# Substitutions in a nanobody modelled against an Asp23/Gls24 family protein

Target sequence: MSKIILTIDALSSIIENVVLNIEGVKGLYGKSPVKCVFEDSIINVEVNVVARFDYDLRNLGNLIAETVKLEVENITPFKVSEIIVIFGDISYES

Starting nanobody: QVQLVESGGGLVQAGGSLRLSCAVSGRTFSKYDFGWFRQAPGKEREFVAGIFSPGNITYVADSAKGRFTISRDNAKNSVYLQMDSLKPEDTALYYCAAGRDPDSNYFYKEEDFAYWGQGTQVTVSS

Modelled complex:
Amino acid sequence: MSKIILTIDALSSIIENVVLNIEGVKGLYGKSPVKCVFEDSIINVEVNVVARFDYDLRNLGNLIAETVKLEVENITPFKVSEIIVIFGDISYES
Amino acid sequence: QVQLVESGGGLVQAGGSLRLSCAVSGRTFSKYDFGWFRQAPGKEREFVAGIFSPGNITYVADSAKGRFTISRDNAKNSVYLQMDSLKPEDTALYYCAAGRDPDSNYFYKEEDFAYWGQGTQVTVSS
């Protein structure tokens, strides 16, 4: 088994990139839009995003959460316990 | 029927913090969306923050961004509002509300919520 070294900052950057590629996400909100807390083989993630105006926030939020969970669990040996998606803003520019 | 009971309000100095709780009774807590609204004296009731079923997907009003966090605990059938960096203009009666409209993008309005609590008073002094 290969050794994997991944910092919290590196994981946060990967999550940012994944989220920015989701259709309906216009951007990230705030100075620290992704927060990761690692404890006892469990990772909790909070992402703060700007959504497009014409997207259903429930469906987009679930897509963001599912996509982040899959990516984190693909690149780490640990499980994601909780993903919090915050829509900090909605962009009315198409 | 769903009943909502808010608690945790009180008097706090500007810059302080409070955590409001909303105990939810009745069936199917996990299927409801929840929101916090507030009404200041002489003003219309306004949206503060919302949280969507089934996960922890939230939206926060401009007036509360960066300061307030909504959360839910499905095991305790409770909804919370953590309020930090409180200002005198946050003084209001705070209401917890529940609704069930999974496809609505306009849900930050009172008409999107069918069930309401009686409110808990938050007073922020300078």

The target was an Asp23/Gls24 family envelope stress response protein from *Caldisericum exile*, possibly a single domain of it. All structures and binding effects described here were computed rather than measured, and they may be mistaken. Residues are numbered sequentially along each chain, not by an antibody scheme.

The site comprised a target helix bearing Leu57, Arg58, Gly61 and Asn62, a strand from Ile83 to Phe87, and adjoining loops. In the starting model, the nanobody's CDR2 paired with that strand through backbone hydrogen bonds, while its Asp33 formed a salt bridge with target Arg58. Each mutant was built from, and compared with, the best design so far, here called the working design.

## The strand edge and adjoining helix

The mutant p.Thr58Arg/p.Tyr108Trp ranked higher and became the working design. Binder position 58, in CDR2, kept its backbone bonds to target Val85 and Phe87, and the long arginine side chain now also lay against Ile84. Binder Val60 gained a backbone bond to target Phe87, extending the pairing. In CDR3, Trp108 grazed target Leu57, whereas tyrosine had made no lasting contact. Either substitution could have been responsible.

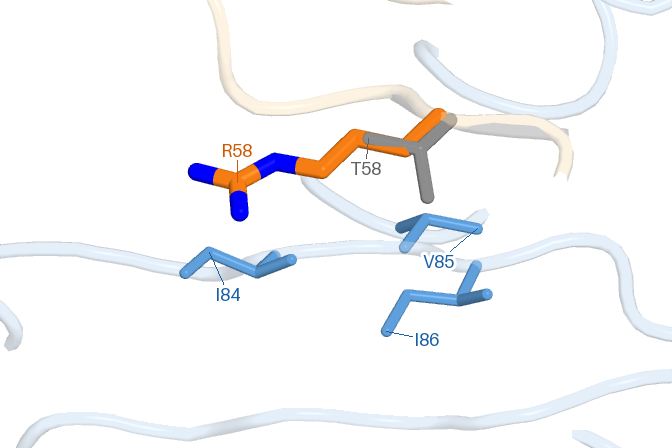
Binder p.Thr58Arg beside target Ile84, Val85 and Ile86, with the old side chain gray, the new one orange and target residues blue. Each close-up shows one of several predicted models, with close polar atoms joined by dashes; some don't hold up in repeat predictions, and the text doesn't count them.

The CDR2 pair p.Phe52Asp/p.Ser53Asp was predicted to destabilize the complex greatly. Binder Phe52 had rested on target Leu57 and Arg58, with Ser53 only brushing the latter, and the mutant could not be placed reliably. Although aspartates might seem to suit a nearby arginine, exchanging an aromatic ring for charge probably sacrificed nonpolar packing.

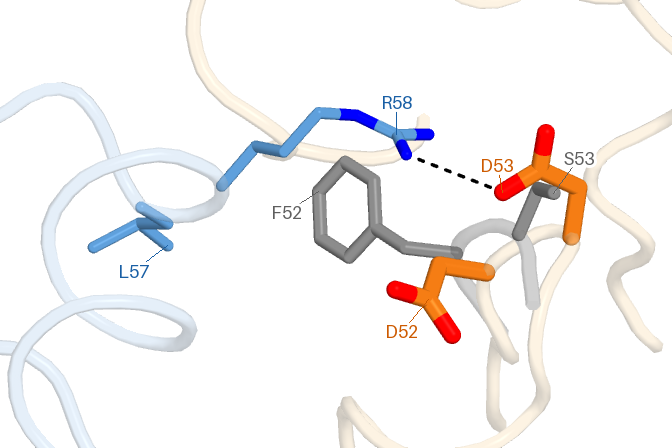
Binder p.Phe52Asp/p.Ser53Asp with target Leu57 and Arg58.

With p.Thr28Ser/p.Glu110Ala, the design came out ahead in the prediction, and both substitutions were carried forward. Neither binder position, in CDR1 and CDR3 respectively, touched the target consistently before or after, so contacts did not explain the gain.

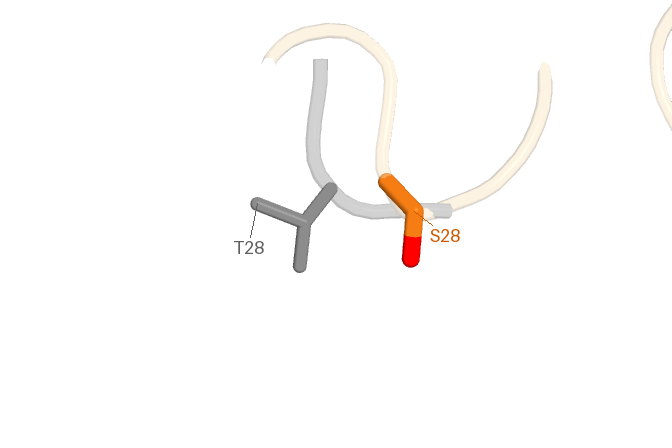
Binder p.Thr28Ser, with no target residue near enough to be drawn.

The single CDR2 substitution p.Ile57Leu ranked lower. The binder's isoleucine had fitted against target Gly61, Asn62 and Phe87. Leucine retained Gly61 but exchanged the others for Arg58 and Val85. Because the two side chains are isomers, the result suggested that branching mattered in the hollow between helix and strand.

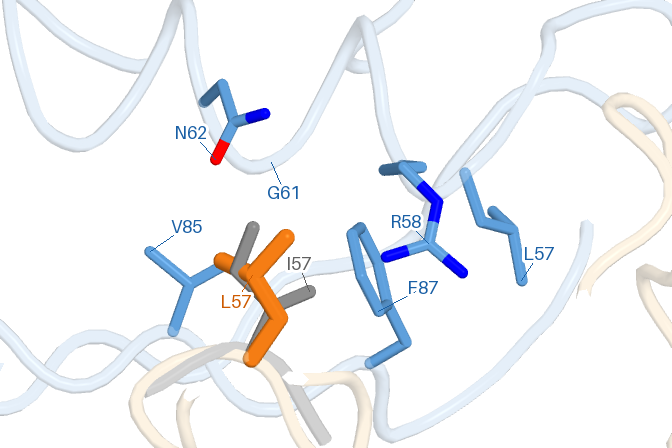
Binder p.Ile57Leu among target Leu57, Arg58, Gly61, Asn62, Val85 and Phe87.

A large impairment of binding was predicted for p.Arg58Ile/p.Tyr59Trp. Binder Ile58 preserved the backbone bonds and added target Ile86 to the packing on Ile84. Next to it, Trp59 kept tyrosine's contacts with target Phe87 and Ile90 but traded Leu57 for Asp89. Binder Val60 lost its backbone bond to target Phe87, so the new side chains may have disturbed the end of the paired strand.

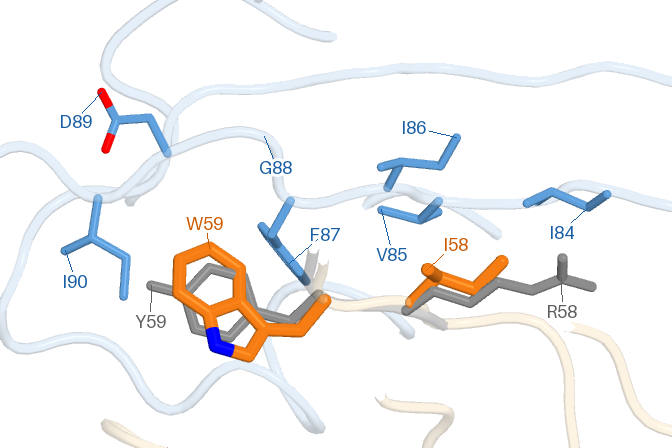
Binder p.Arg58Ile/p.Tyr59Trp along target residues Ile84 to Ile90.

## The CDR3 loop

The mutant p.Tyr106Gly/p.Trp108Tyr came out behind in the prediction. Binder position 106 had no persistent target contact in either form, and restoring Tyr108 removed the light touch on target Leu57. That loss, or the added loop flexibility of glycine, might have accounted for the decline.

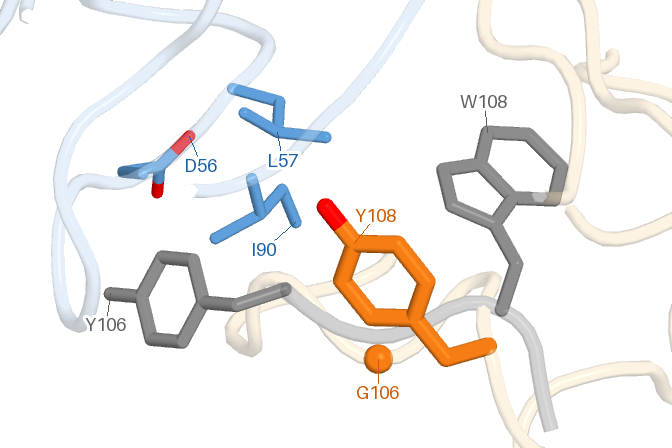
Binder p.Tyr106Gly/p.Trp108Tyr near target Asp56, Leu57 and Ile90.

On its own, p.Asp101Trp ranked worse. Binder Asp101 had no steady contact in the working design, and tryptophan only skimmed target Arg58. The bulky ring therefore gained little, while removing a negative charge that may have complemented the arginine at a distance.

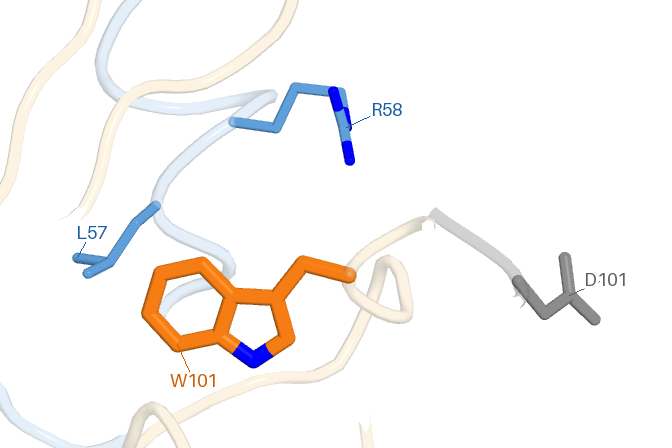
Binder p.Asp101Trp near target Leu57 and Arg58, with the old binder laid onto the new pose.

## CDR2 and its neighbours

The combination p.Phe52Leu/p.Asn56Asp ranked far lower. Binder Asn56 had hydrogen-bonded to the backbone of target Ile83 and paired, through its own backbone, with Val85. No dependable pose was obtained for the mutant. Aspartate lacks asparagine's hydrogen-bond-donating amide, and leucine offers less surface than phenylalanine to target Leu57 and Arg58, so both were plausible causes.

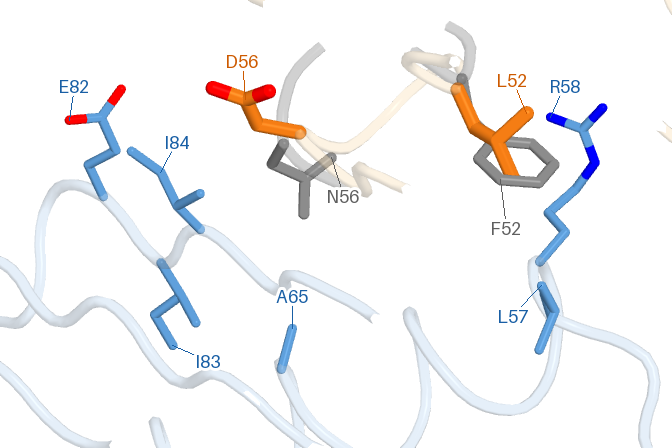
Binder p.Phe52Leu/p.Asn56Asp with target Leu57, Arg58, Ala65 and Glu82 to Ile84.

The prediction put p.Ser53Asn/p.Asn56Arg far behind. Binder Asn53, like serine, scarcely reached target Arg58. Binder Arg56 kept the backbone pairing with target Val85 but gave up the bond to Ile83, instead hydrogen-bonding to Asn62, packing on Ala65 and forming a salt bridge with Glu66. These attractive-looking contacts did not rescue the mutant, perhaps because a short amide suited the strand edge better.

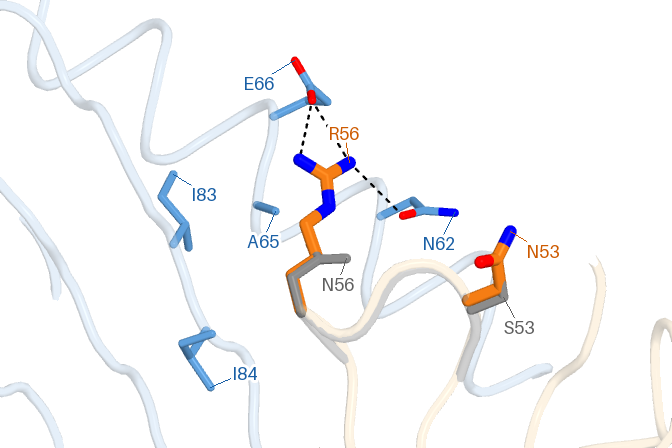
Binder p.Ser53Asn/p.Asn56Arg with target Asn62, Ala65, Glu66, Ile83 and Ile84.

Introducing p.Asp33Tyr/p.Tyr59Phe was predicted to destabilize the complex severely. Binder Tyr59 had packed on target Leu57, Phe87 and Ile90, and Asp33, in CDR1, had paired with target Arg58. The mutant's placement was uncertain. Removing the salt bridge seemed a likelier cause than removing a hydroxyl, although the substitutions were not tested separately.

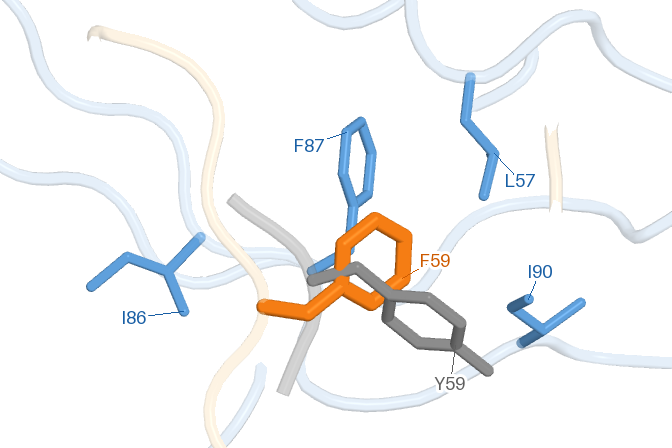
Binder p.Tyr59Phe with target Leu57, Ile86, Phe87 and Ile90.

The substitution p.Tyr59Val was predicted to improve binding and entered the working design. Of the tyrosine's partners, target Leu57, Phe87 and Ile90, valine retained only Ile90 in this model, so additional packing was not the explanation. Valine's preference for strand conformations, or its smaller bulk, may have suited this stretch of CDR2.

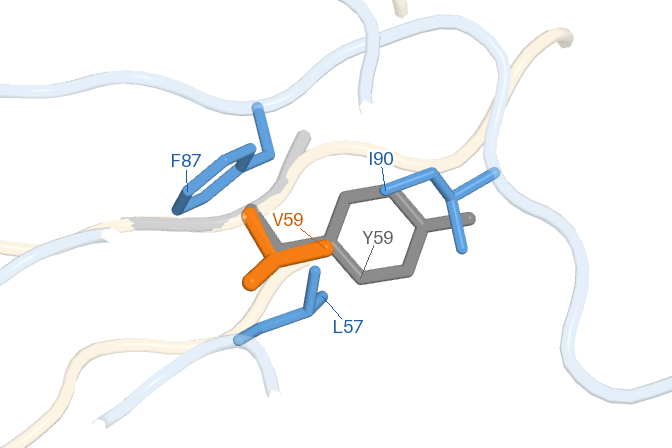
Binder p.Tyr59Val with target Leu57, Phe87 and Ile90.

The mutant p.Arg58Tyr/p.Tyr106Arg ranked much worse. Binder Tyr58 maintained the backbone pairing and covered target Ile84 and Ile86, but binder Val60 lost its own packing on Ile86, possibly displaced by the ring. In CDR3, Tyr106 had grazed target Arg58, whereas Arg106 found no steady partner and may have been repelled by the like charge.

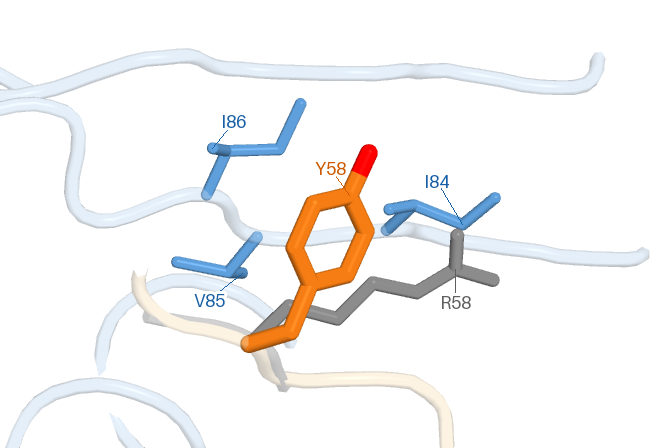
Binder p.Arg58Tyr over target Ile84, Val85 and Ile86.

For p.Asn56Leu/p.Ile57Met, binding was predicted to be greatly impaired. The models settled on no convincing arrangement. Leucine could not reproduce the side-chain bond from binder Asn56 to the backbone of target Ile83, and flexible methionine may have fitted target Gly61, Asn62 and Phe87 less well than isoleucine.

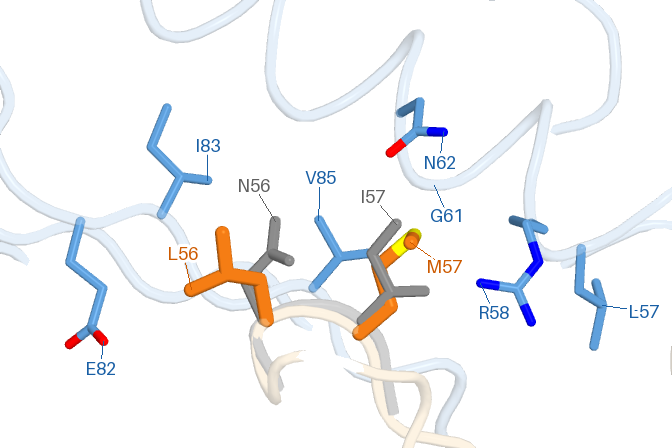
Binder p.Asn56Leu/p.Ile57Met with target Leu57, Arg58, Gly61, Asn62, Glu82, Ile83 and Val85.

With p.Arg58Ser/p.Phe107Leu, the design fell far behind in the prediction. Binder Ser58 kept the backbone bonds but no longer packed on target Ile84, and binder Val60 lost contact with Ile86. In CDR3, Leu107 lost phenylalanine's faint contact with target Tyr92. Each replacement of binder Arg58 had preserved its backbone bonds yet coincided with a lost Val60 contact, hinting that arginine supported the neighbouring strand, though a second substitution was always present.

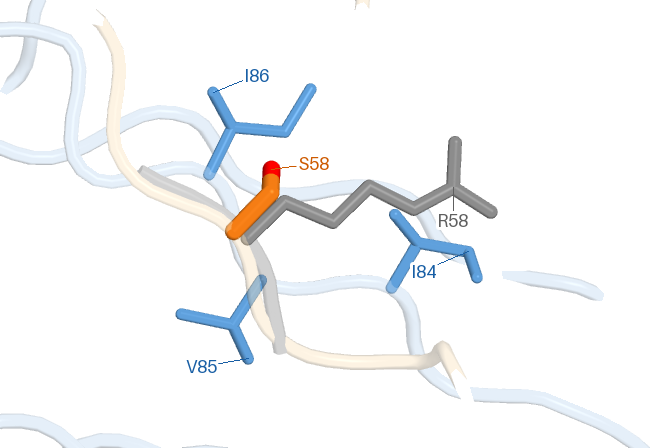
Binder p.Arg58Ser over target Ile84, Val85 and Ile86.

The pair p.Phe52Asp/p.Val59Tyr ranked far lower. Binder Phe52 had packed on target Leu57 and Arg58, and Val59 on Ile90, but the mutant had no trustworthy pose. Since Tyr59 had been compatible with a defined complex earlier, Asp52 was the more probable cause.

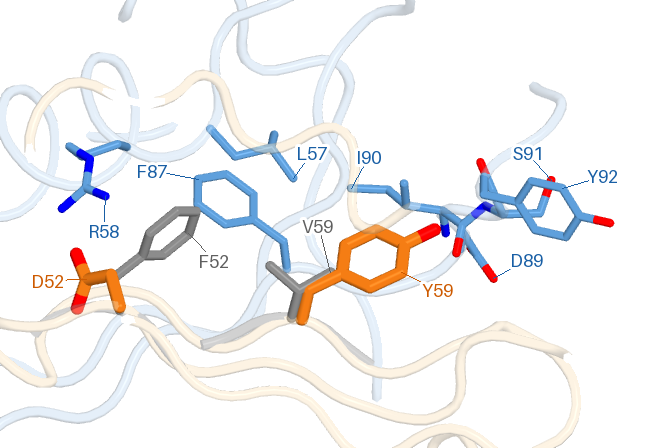
Binder p.Phe52Asp/p.Val59Tyr, laid onto the earlier design's pose, with target Leu57, Arg58, Phe87 and Asp89 to Tyr92.

Substantial destabilization was predicted for p.Phe52Ile/p.Ile57Leu. Both binder positions, which had packed against the target helix, remained hydrophobic, yet the nanobody could not be positioned with confidence. Leu57 alone had ranked lower while still giving a pose, which suggested that isoleucine was also a poor substitute for the flat ring of binder Phe52.

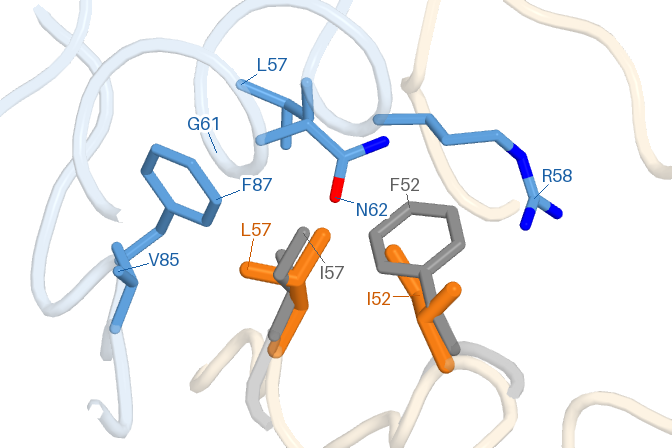
Binder p.Phe52Ile/p.Ile57Leu with target Leu57, Arg58, Gly61, Asn62, Val85 and Phe87.

## CDR3 and the target loops

The mutant p.Asn105Arg/p.Asp112Glu was predicted to stabilize the complex and became the working design. Binder Asn105 had lacked a steady partner, whereas arginine packed on target Asp54 and Tyr55 and formed a salt bridge with Asp54. Binder Ser104 also gained hydrogen bonds to target Asp56 and the Leu57 backbone, along with packing on Leu57. Position 112 made no lasting contact in either form. A long cation reaching an acidic loop was thus the likelier explanation, though it was not isolated.

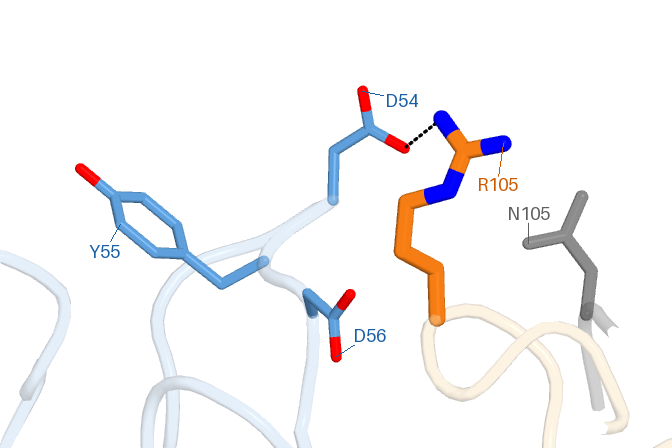
Binder p.Asn105Arg with target Asp54, Tyr55 and Asp56, the old binder laid onto the new pose.

The mutant p.Trp108Tyr/p.Ala114Thr ranked lower. In the working design, binder Trp108 now packed on target Ile90 and Tyr92 and hydrogen-bonded to the Ser91 backbone, whereas tyrosine merely brushed target Phe53. Binder position 114 had no steady contact in either design. The loop's contacts also shifted: binder Ser104 lost its hold on target Asp56 and Leu57 and bonded to Arg58 instead, while binder Asp101 and Arg105 gained packing on target Arg58 and Asp56, respectively. The larger indole may therefore have helped to seat CDR3.

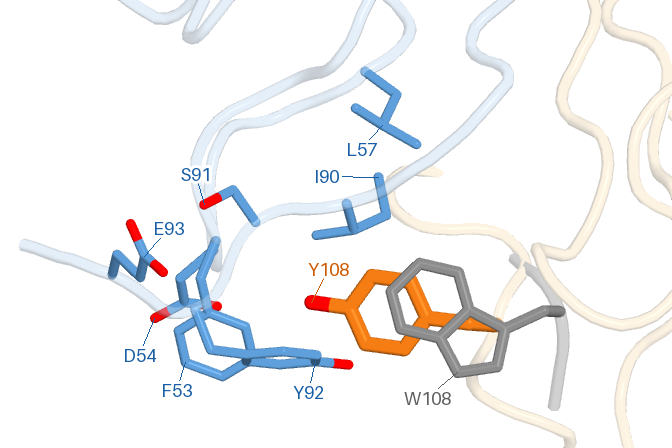
Binder p.Trp108Tyr with target Phe53, Asp54, Leu57 and Ile90 to Glu93.

## The resulting interface

The best design overall carried p.Thr28Ser/p.Thr58Arg/p.Tyr59Val/p.Asn105Arg/p.Trp108 in place of tyrosine, together with p.Glu110Ala/p.Asp112Glu. It ranked far higher than the starting nanobody, and its interface was predicted with confidence.

Its sequence was: QVQLVESGGGLVQAGGSLRLSCAVSGRSFSKYDFGWFRQAPGKEREFVAGIFSPGNIRVVADSAKGRFTISRDNAKNSVYLQMDSLKPEDTALYYCAAGRDPDSRYFWKAEEFAYWGQGTQVTVSS

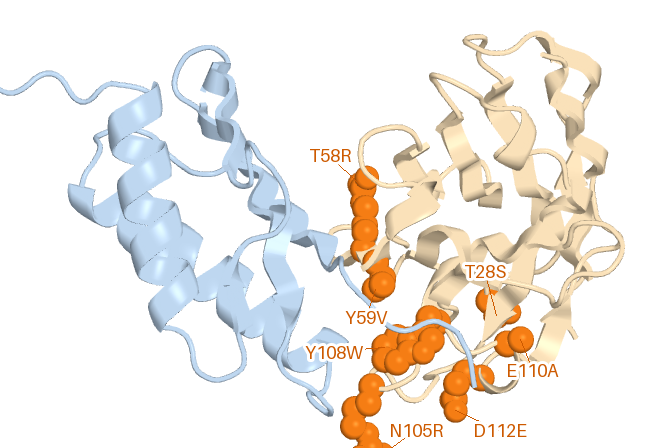
The final complex, with the target pale blue, the binder pale orange and side chains differing from the start shown as orange spheres.

The predictions favored a binder that paired its backbone with target Val85 and Phe87 through positions 56, 58 and 60. Along this strand, they preferred a short amide at 56, isoleucine at 57 against the target helix, arginine at 58 over target Ile84, and a compact valine at 59 beside target Phe87 and Ile90. Around target Leu57 and Arg58, the higher-ranking designs kept an aromatic Phe52 and the acidic Asp33 and Asp101, both of which formed salt bridges with that arginine in the final model. In CDR3, they combined hydrogen bonding by Ser104, a long cation at 105 for target Asp54, and tryptophan at 108 against target Ile90 and Tyr92.

The predictions disfavored leucine at binder position 57 and tryptophan at 101. On the weaker evidence of paired substitutions, they also argued against removing the ring at 52, the acid at 33, the amide at 56, the arginine at 58 or the indole at 108. Extra contacts alone were a poor guide, and side chains that preserved the strand pairing and its surrounding packing were generally favored.